Side-chain swaps in a minibinder against an HDIG domain-containing metalloprotein

The starting design was a 92-residue helical minibinder set against an HDIG domain-containing metalloprotein from Acidaminococcus fermentans.

Target sequence: MKDFIKSEFSELTEIGDEILREQTVEALILAAEKGKWTEETIQKVPVTINWETPCTLLEHIHAVARMCMAGYPLVAGFYKQNGVAFRYDYVVAGALLHDIGKFLEFTMEKGQVIHGEAAFMRHPFLGAEIAEKVGLPQELVYLIAMHSFEGDKSQHTAESDYVRRMDMDTFKSTVFGLEKRK

Starting binder sequence: MDFDFKDEEDRKIMKELKKIAKVFKRVFSLTPKDFGKALTYAVKEYRELVRKFIDKHGPGSLPKFKQLFVYFYKDDADDDDDDDDDDDDDDD

A model of the two together, with the target as the first chain:
Amino acid sequence: MKDFIKSEFSELTEIGDEILREQTVEALILAAEKGKWTEETIQKVPVTINWETPCTLLEHIHAVARMCMAGYPLVAGFYKQNGVAFRYDYVVAGALLHDIGKFLEFTMEKGQVIHGEAAFMRHPFLGAEIAEKVGLPQELVYLIAMHSFEGDKSQHTAESDYVRRMDMDTFKSTVFGLEKRK
Amino acid sequence: MDFDFKDEEDRKIMKELKKIAKVFKRVFSLTPKDFGKALTYAVKEYRELVRKFIDKHGPGSLPKFKQLFVYFYKDDADDDDDDDDDDDDDDD
Repeated sequence: MKDFIKSEFSELTEIGDEILREQTVEALILAAEKGKWTEETIQKVPVTINWETPCTLLEHIHAVARMCMAGYPLVAGFYKQNGVAFRYDYVVAGALLHDIGKFLEFTMEKGQVIHGEAAFMRHPFLGAEIAEKVGLPQELVYLIAMHSFEGDKSQHTAESDYVRRMDMDTFKSTVFGLEKRK
Repeated sequence: MDFDFKDEEDRKIMKELKKIAKVFKRVFSLTPKDFGKALTYAVKEYRELVRKFIDKHGPGSLPKFKQLFVYFYKDDADDDDDDDDDDDDDDD
């Protein structure tokens, strides 16, 4: 699993802080293990069950991370000009980790994706709990918990606000022209 | 509805869910510094309540529980009505 995660998520190399990078890897491993995903089955985790599968969770995470990475150099100067902390390492780690709770929300049983044992909780809370357990910075625990509708009225940090916007834009692109299943 | 809101246990569960949603609203107004501990508390209470609900209504009721949480979480009404009862329960 560890070697797979490091190979799959080349974006990890953009996290310059070694401790943060290691904790990000640990959080991904812990989420995959708790969800009982193998290297083979983890590639079949859906981003959602509310539409016909628009993409996999891994495809979504990569897209959000790459959106964040591509946009960062274009806008970072504005945050700096305004005296607002906007840390590249936290943006990349946040993008990679924002949806890890979905590894617990879903599981594979006899070739079918079903609700996992932790499906009682929404993925932002499950993911934030994983991040807290591995000792990630509170700003990343916050970002993960806040990235969906629960954070709509929250103040946000620059990183949490930016990642949730890139997440929304990416998701809208993947479902454009599709109908909700329910 | 699949659920009987005239049932006393269901009413208590809904009252508790409204309180938990209020706790989540407060947690989500925090800065990152205090966030992790506050979230841990809120999540613990949520787990206990959802377990109680599922035990009563079966695992197929999970989407409804989540929908009800979202309803109470997004409710922008002030705490000027039924929310006063929640304060009485907490003051014991």

Binder helix 1, the following loop and the start of helix 2 lay against target helices bearing F125, Y142 and M146. The rest of helix 2, with helix 3, met the target loops carrying F120, M121, F149 and E150. All structures were computer models, and the effects on binding were predicted from them, not measured. Each round swapped binder residues in the template, meaning the best design up to that point.

Round 1. F24H+K74Q replaced binder residues resting on target F125 and F149, respectively. The predicted effect was strongly negative. No reliable binding arrangement emerged. Histidine may have been too polar a partner for target F125, but the two swaps could not be separated.

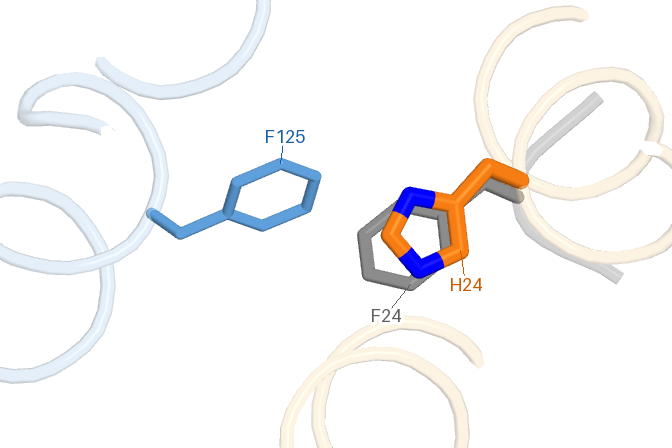
F24H near target F125, with the old side chain in gray, the new one in orange and target residues in blue. Throughout, dashed lines are the polar contacts of just the one model drawn; only those that persist from model to model count as bonds in the text.

Round 2. Y46G removed a tyrosine that lay against target F120 and M121 and hydrogen-bonded to the F120 backbone. This had a large negative predicted effect. Glycine kept no stable contact, the binder shifted, and its V43 and R47 left target M121, although F24 reached it. The tyrosine probably anchored this loop, and glycine may also have loosened helix 2.

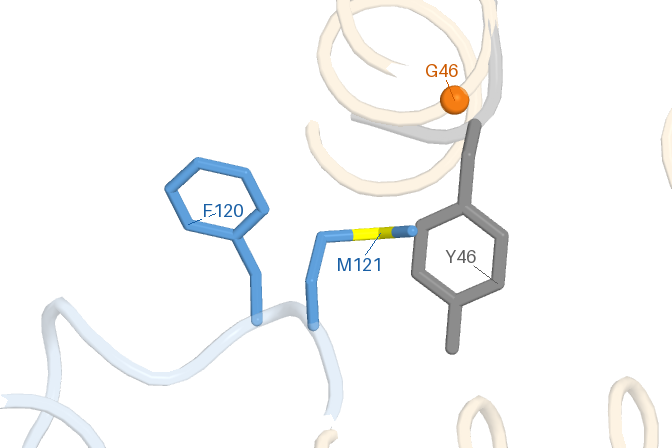
Y46G beside target F120 and M121.

Round 3. R47M+D76T changed two charged residues: R47 touched target M121 and formed a salt bridge with E129, while D76 paired with target K153. The predicted effect was sharply negative. In a shifted pose, M47 still met target M121, but both salt bridges were gone. Lost charge pairing was a plausible cause, with neither swap tested alone.

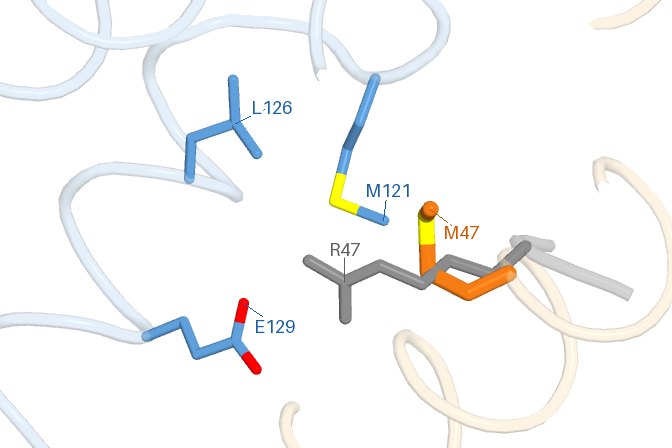
R47M with target M121, L126 and E129.

Round 4. P32I altered the loop proline that sat against target E139, Y142 and T157. Its predicted effect was heavily negative. Isoleucine reached target Q138, E139 and Y142 but not T157, and binder F28 lost target A145. Proline's rigid ring may have shaped the loop so that its neighbors could settle.

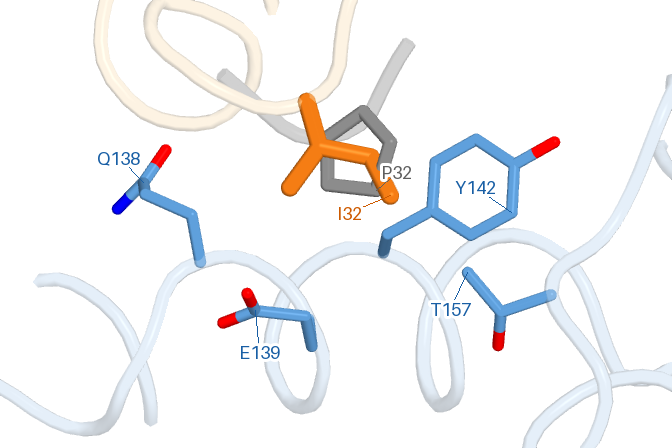
P32I among target Q138, E139, Y142 and T157.

Round 5. F35N+V50I replaced a phenylalanine nestled among target V141, Y142, A145 and M146, and a valine touching target F120. Together they gave a strongly negative predicted effect. The binder took a different pose, with I50 on target F120 and M121 and N35 making no lasting contact. Asparagine seemed ill suited to the nonpolar patch, though its share of the loss was not isolated.

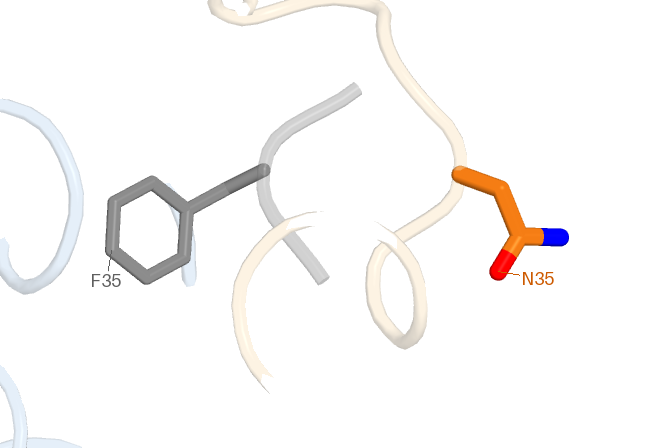
F35N with the old binder overlaid on the new pose, where no target residue is near enough to draw.

Round 6. G36T+R51V changed a glycine whose backbone hydrogen-bonded to target Q138 and an arginine with no stable target contact. The predicted effect was plainly negative. T36 touched target E132 instead, and V51 stayed clear. Binder F35, R47 and F69 lost target V141, M121 and F125, respectively. Threonine may have crowded a close backbone approach, but R51V could also have contributed.

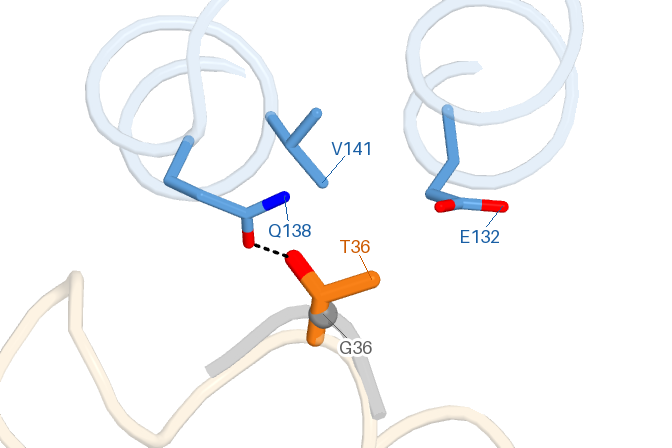
G36T with target E132, Q138 and V141.

Round 7. F35W enlarged the ring that sat on target V141, Y142, A145 and M146. A large negative effect was predicted. Tryptophan touched only target Q138 and V141, while binder F28 lost target E150 and its backbone hydrogen bond to S154. The larger ring apparently did not fit the same space.

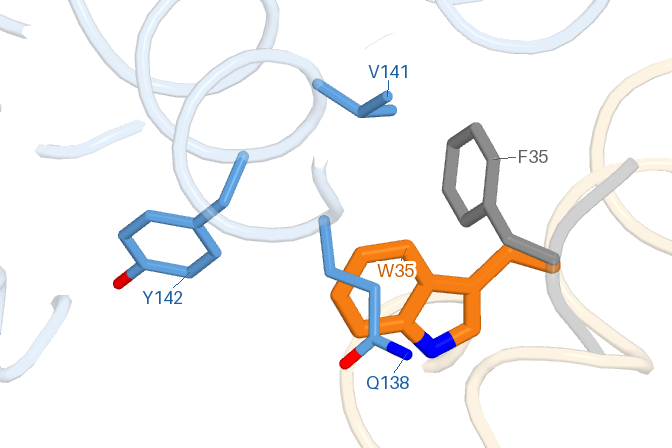
F35W near target Q138, V141 and Y142, with the old binder overlaid on the new pose.

Round 8. K66L replaced a lysine that lay along target F120 and hydrogen-bonded to the A119 backbone. The predicted effect was essentially neutral, and the template was retained. Leucine leaned on target R122 instead. Either the new contact offset the old ones, or those had contributed little.

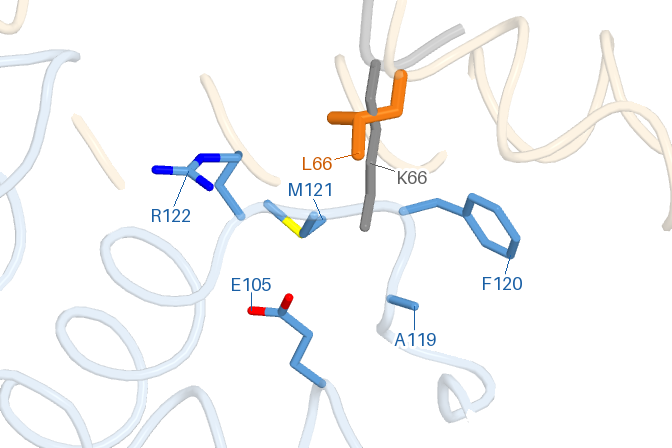
K66L with target E105, A119, F120, M121 and R122.

Round 9. F35S put serine in place of the ring contacting target V141, Y142, A145 and M146. The predicted effect was severely negative. No dependable pose was found. With asparagine and tryptophan also faring poorly, the patch appeared to need a nonpolar group of about phenylalanine's size.

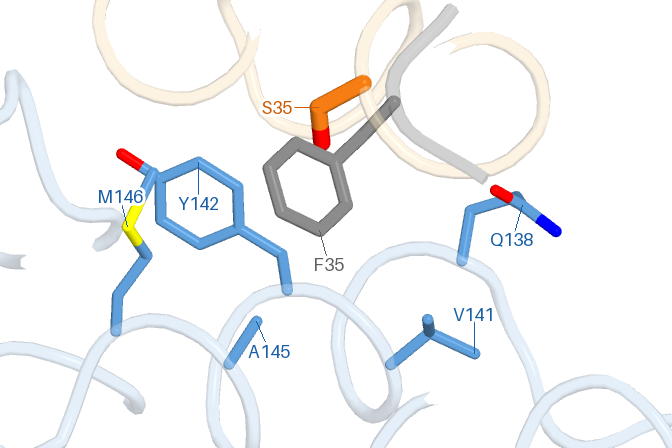
F35S with target Q138, V141, Y142, A145 and M146.

Round 10. V50L lengthened a side chain resting on target F120. The predicted effect was clearly positive, and this design became the template. Leucine only grazed target F120, but the pose shifted: binder F24 and K66 gained target M121 and V43 gained F120, while R47 left M121. The benefit probably came from this reseating around the loop more than from leucine's own contact.

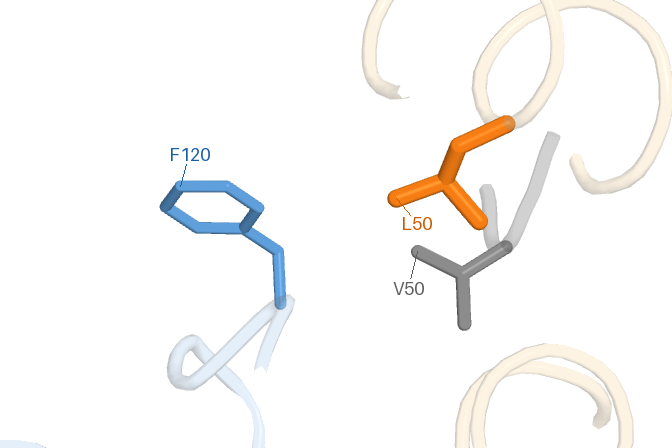
V50L beside target F120.

Round 11. Y73Q replaced a tyrosine that lay against target E150 and hydrogen-bonded to its backbone. The predicted effect proved strongly negative. Glutamine held no stable contact, the binder moved, and its F28, V43 and K66 lost target A145, F120 and M121, respectively. Glutamine can form hydrogen bonds, but presumably lacked the ring's reach and rigidity.

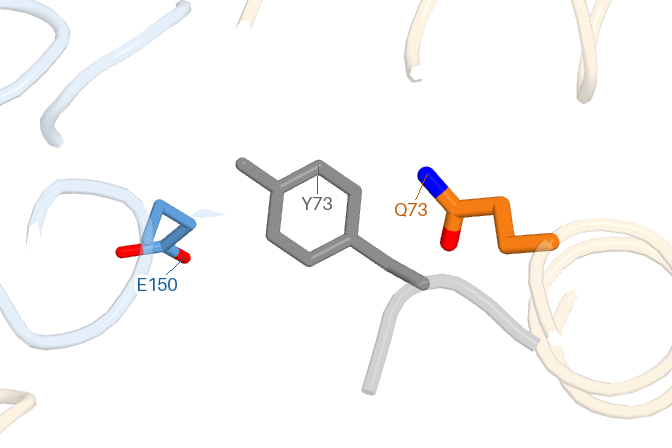
Y73Q beside target E150.

Round 12. Y46E+L50N changed the tyrosine that covered target F120 and M121 and bonded to the F120 backbone, along with the leucine grazing F120. The pair had a large negative predicted effect. In a shifted pose, E46 touched only target M121, while N50 met F120 and took over the backbone bond. Binder F24 and F69 lost target M121. A hydrogen bond apparently could not replace nonpolar cover, although neither swap was isolated.

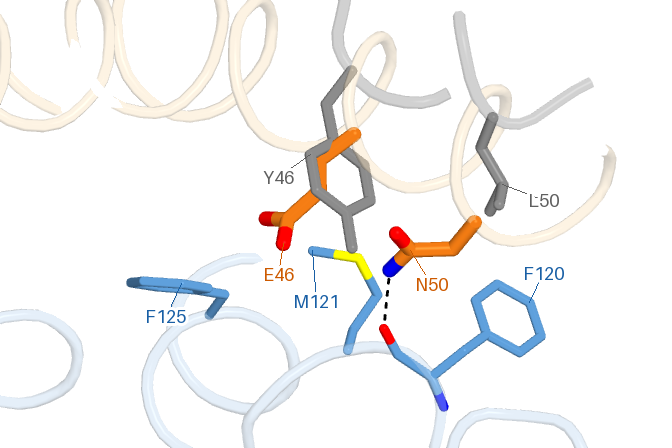
Y46E+L50N with target F120, M121 and F125.

Round 13. L62F replaced a leucine in contact with target F120. The effect was predicted to be clearly negative. Phenylalanine touched target H115 as well as F120, and binder K66 gained a salt bridge to target E105. However, binder V43 and R47 lost target F120, and F69 lost M121, suggesting that the extra bulk disturbed the fit around the loop.

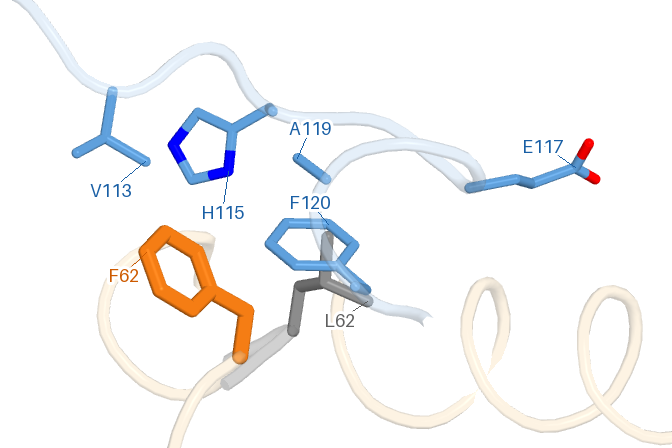
L62F with target V113, H115, E117, A119 and F120.

Round 14. P32G removed the ring lying against target E139, Y142 and T157. The predicted effect was markedly negative, and by a wide margin. Glycine only brushed target Q138. Binder T31 picked up target Y142, but F28, F35 and F69 lost target A145, M146 and M121, respectively. A more flexible loop probably held the flanking phenylalanines less well.

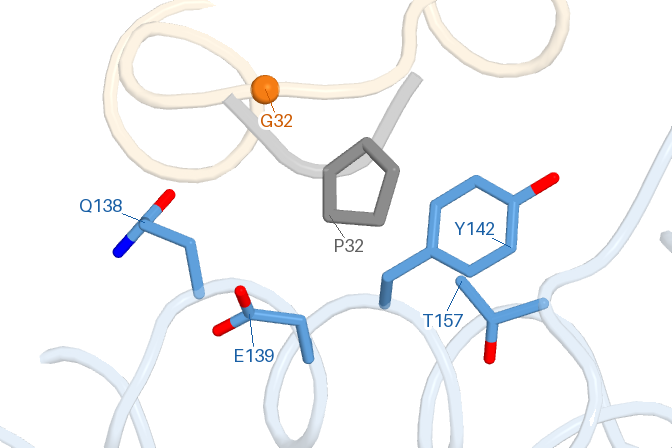
P32G with target Q138, E139, Y142 and T157.

Round 15. T40M+V43I changed a threonine that scarcely reached target E132 and a valine on target F120 and M121. A clear positive effect was predicted, and both swaps entered the template. M40 lay against target E129 and E132, while I43 kept valine's partners. Methionine may have covered the glutamates' carbon stems and isoleucine filled more space, but credit could not be divided.

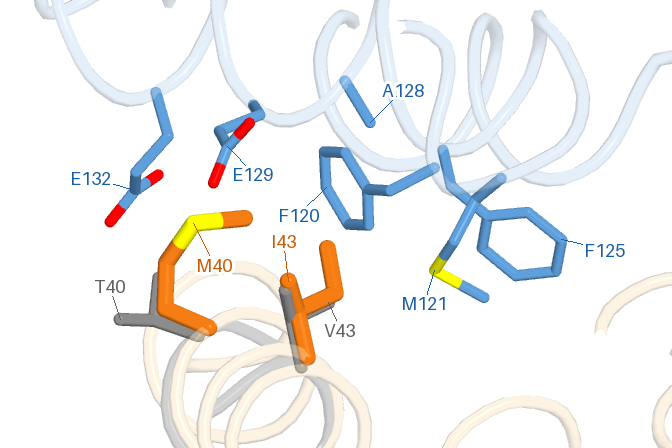
T40M+V43I with target F120, M121, F125, A128, E129 and E132.

Round 16. P32L put leucine where proline met target E139, Y142 and T157. The predicted effect was strongly negative. Leucine kept the same partners, and only the contact of binder F69 with target M121 was lost, so contacts explained little. Alongside isoleucine and glycine, this pointed to proline's backbone constraint as the likely requirement.

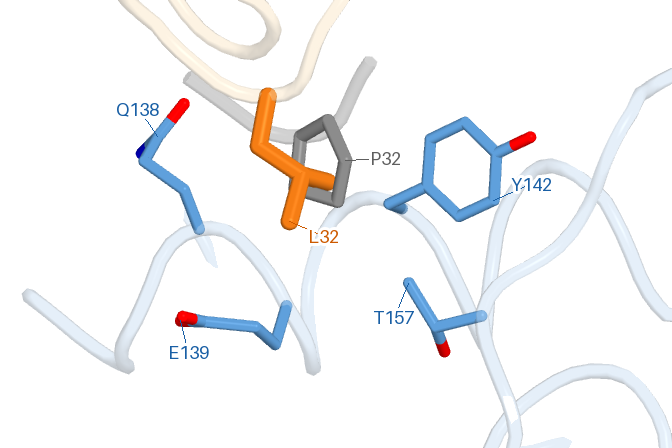
P32L with target Q138, E139, Y142 and T157.

Round 17. F69Y added a hydroxyl to a ring touching target M121 and F125. This was plainly negative in predicted effect. Tyrosine traded target M121 for R122, and the pose shifted. Despite gains elsewhere, binder I43 and Y46 no longer lay against target F120, and F24 lost M121. The hydroxyl may have been hard to accommodate in this nonpolar cluster.

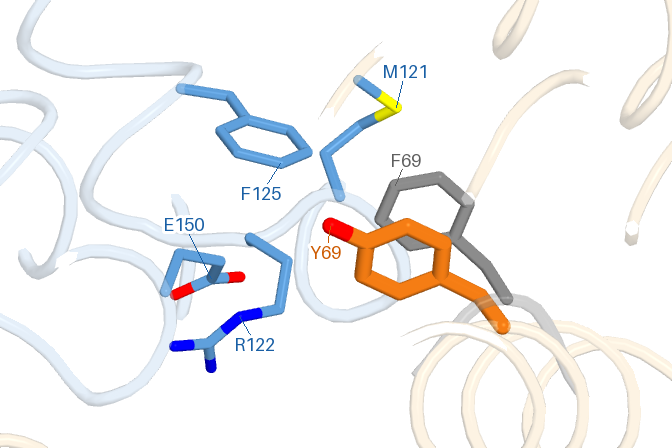
F69Y with target M121, R122, F125 and E150.

Round 18. R47K replaced an arginine that touched target F120 and formed a salt bridge with E129. The predicted effect was negligible, leaving the template unchanged. Lysine kept both interactions, though binder L62 lost target F120. Either long, positively charged side chain seemed to serve.

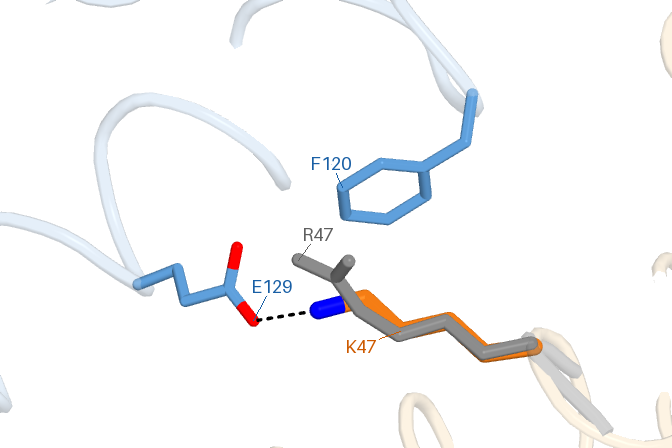
R47K with target F120 and E129.

The best design overall came from round 15 and carried T40M+V43I+V50L. Its modelled interface was confident, and its predicted effect relative to the start was strongly positive.

Final binder sequence: MDFDFKDEEDRKIMKELKKIAKVFKRVFSLTPKDFGKALMYAIKEYRELLRKFIDKHGPGSLPKFKQLFVYFYKDDADDDDDDDDDDDDDDD

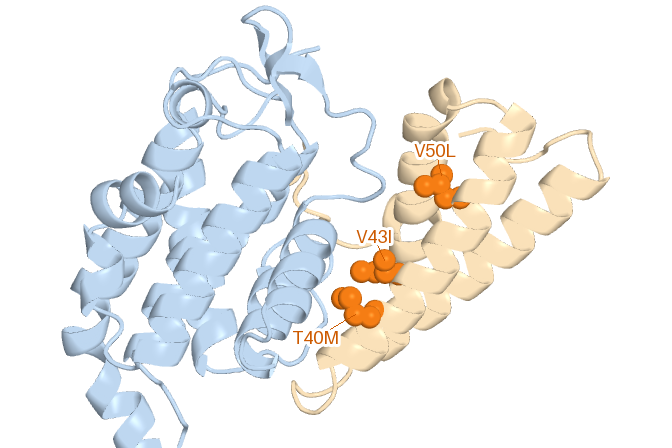
The final complex, with the target in pale blue, the binder in pale orange and side chains differing from the start as orange spheres.

The predictions favored close nonpolar cover of target F120, M121 and F125, supplied by binder F24, F28, I43, Y46, L62 and F69. They also favored phenylalanine at binder position 35 for the target's V141, Y142, A145 and M146 patch, with proline at 32 beside it. Tyrosines at binder positions 46 and 73 suited the target's loops, combining ring contact with hydrogen bonds to the F120 and E150 backbones. Leucine was preferred to valine at binder position 50, and methionine at 40 with isoleucine at 43 helped as a pair. Less firmly, the models favored glycine at binder position 36 and a positive charge at 47 facing target E129, while position 66 tolerated leucine. They argued against enlarging binder residues 35 or 62, adding a hydroxyl at 69, replacing the loop proline, or exchanging interface rings for small or polar side chains.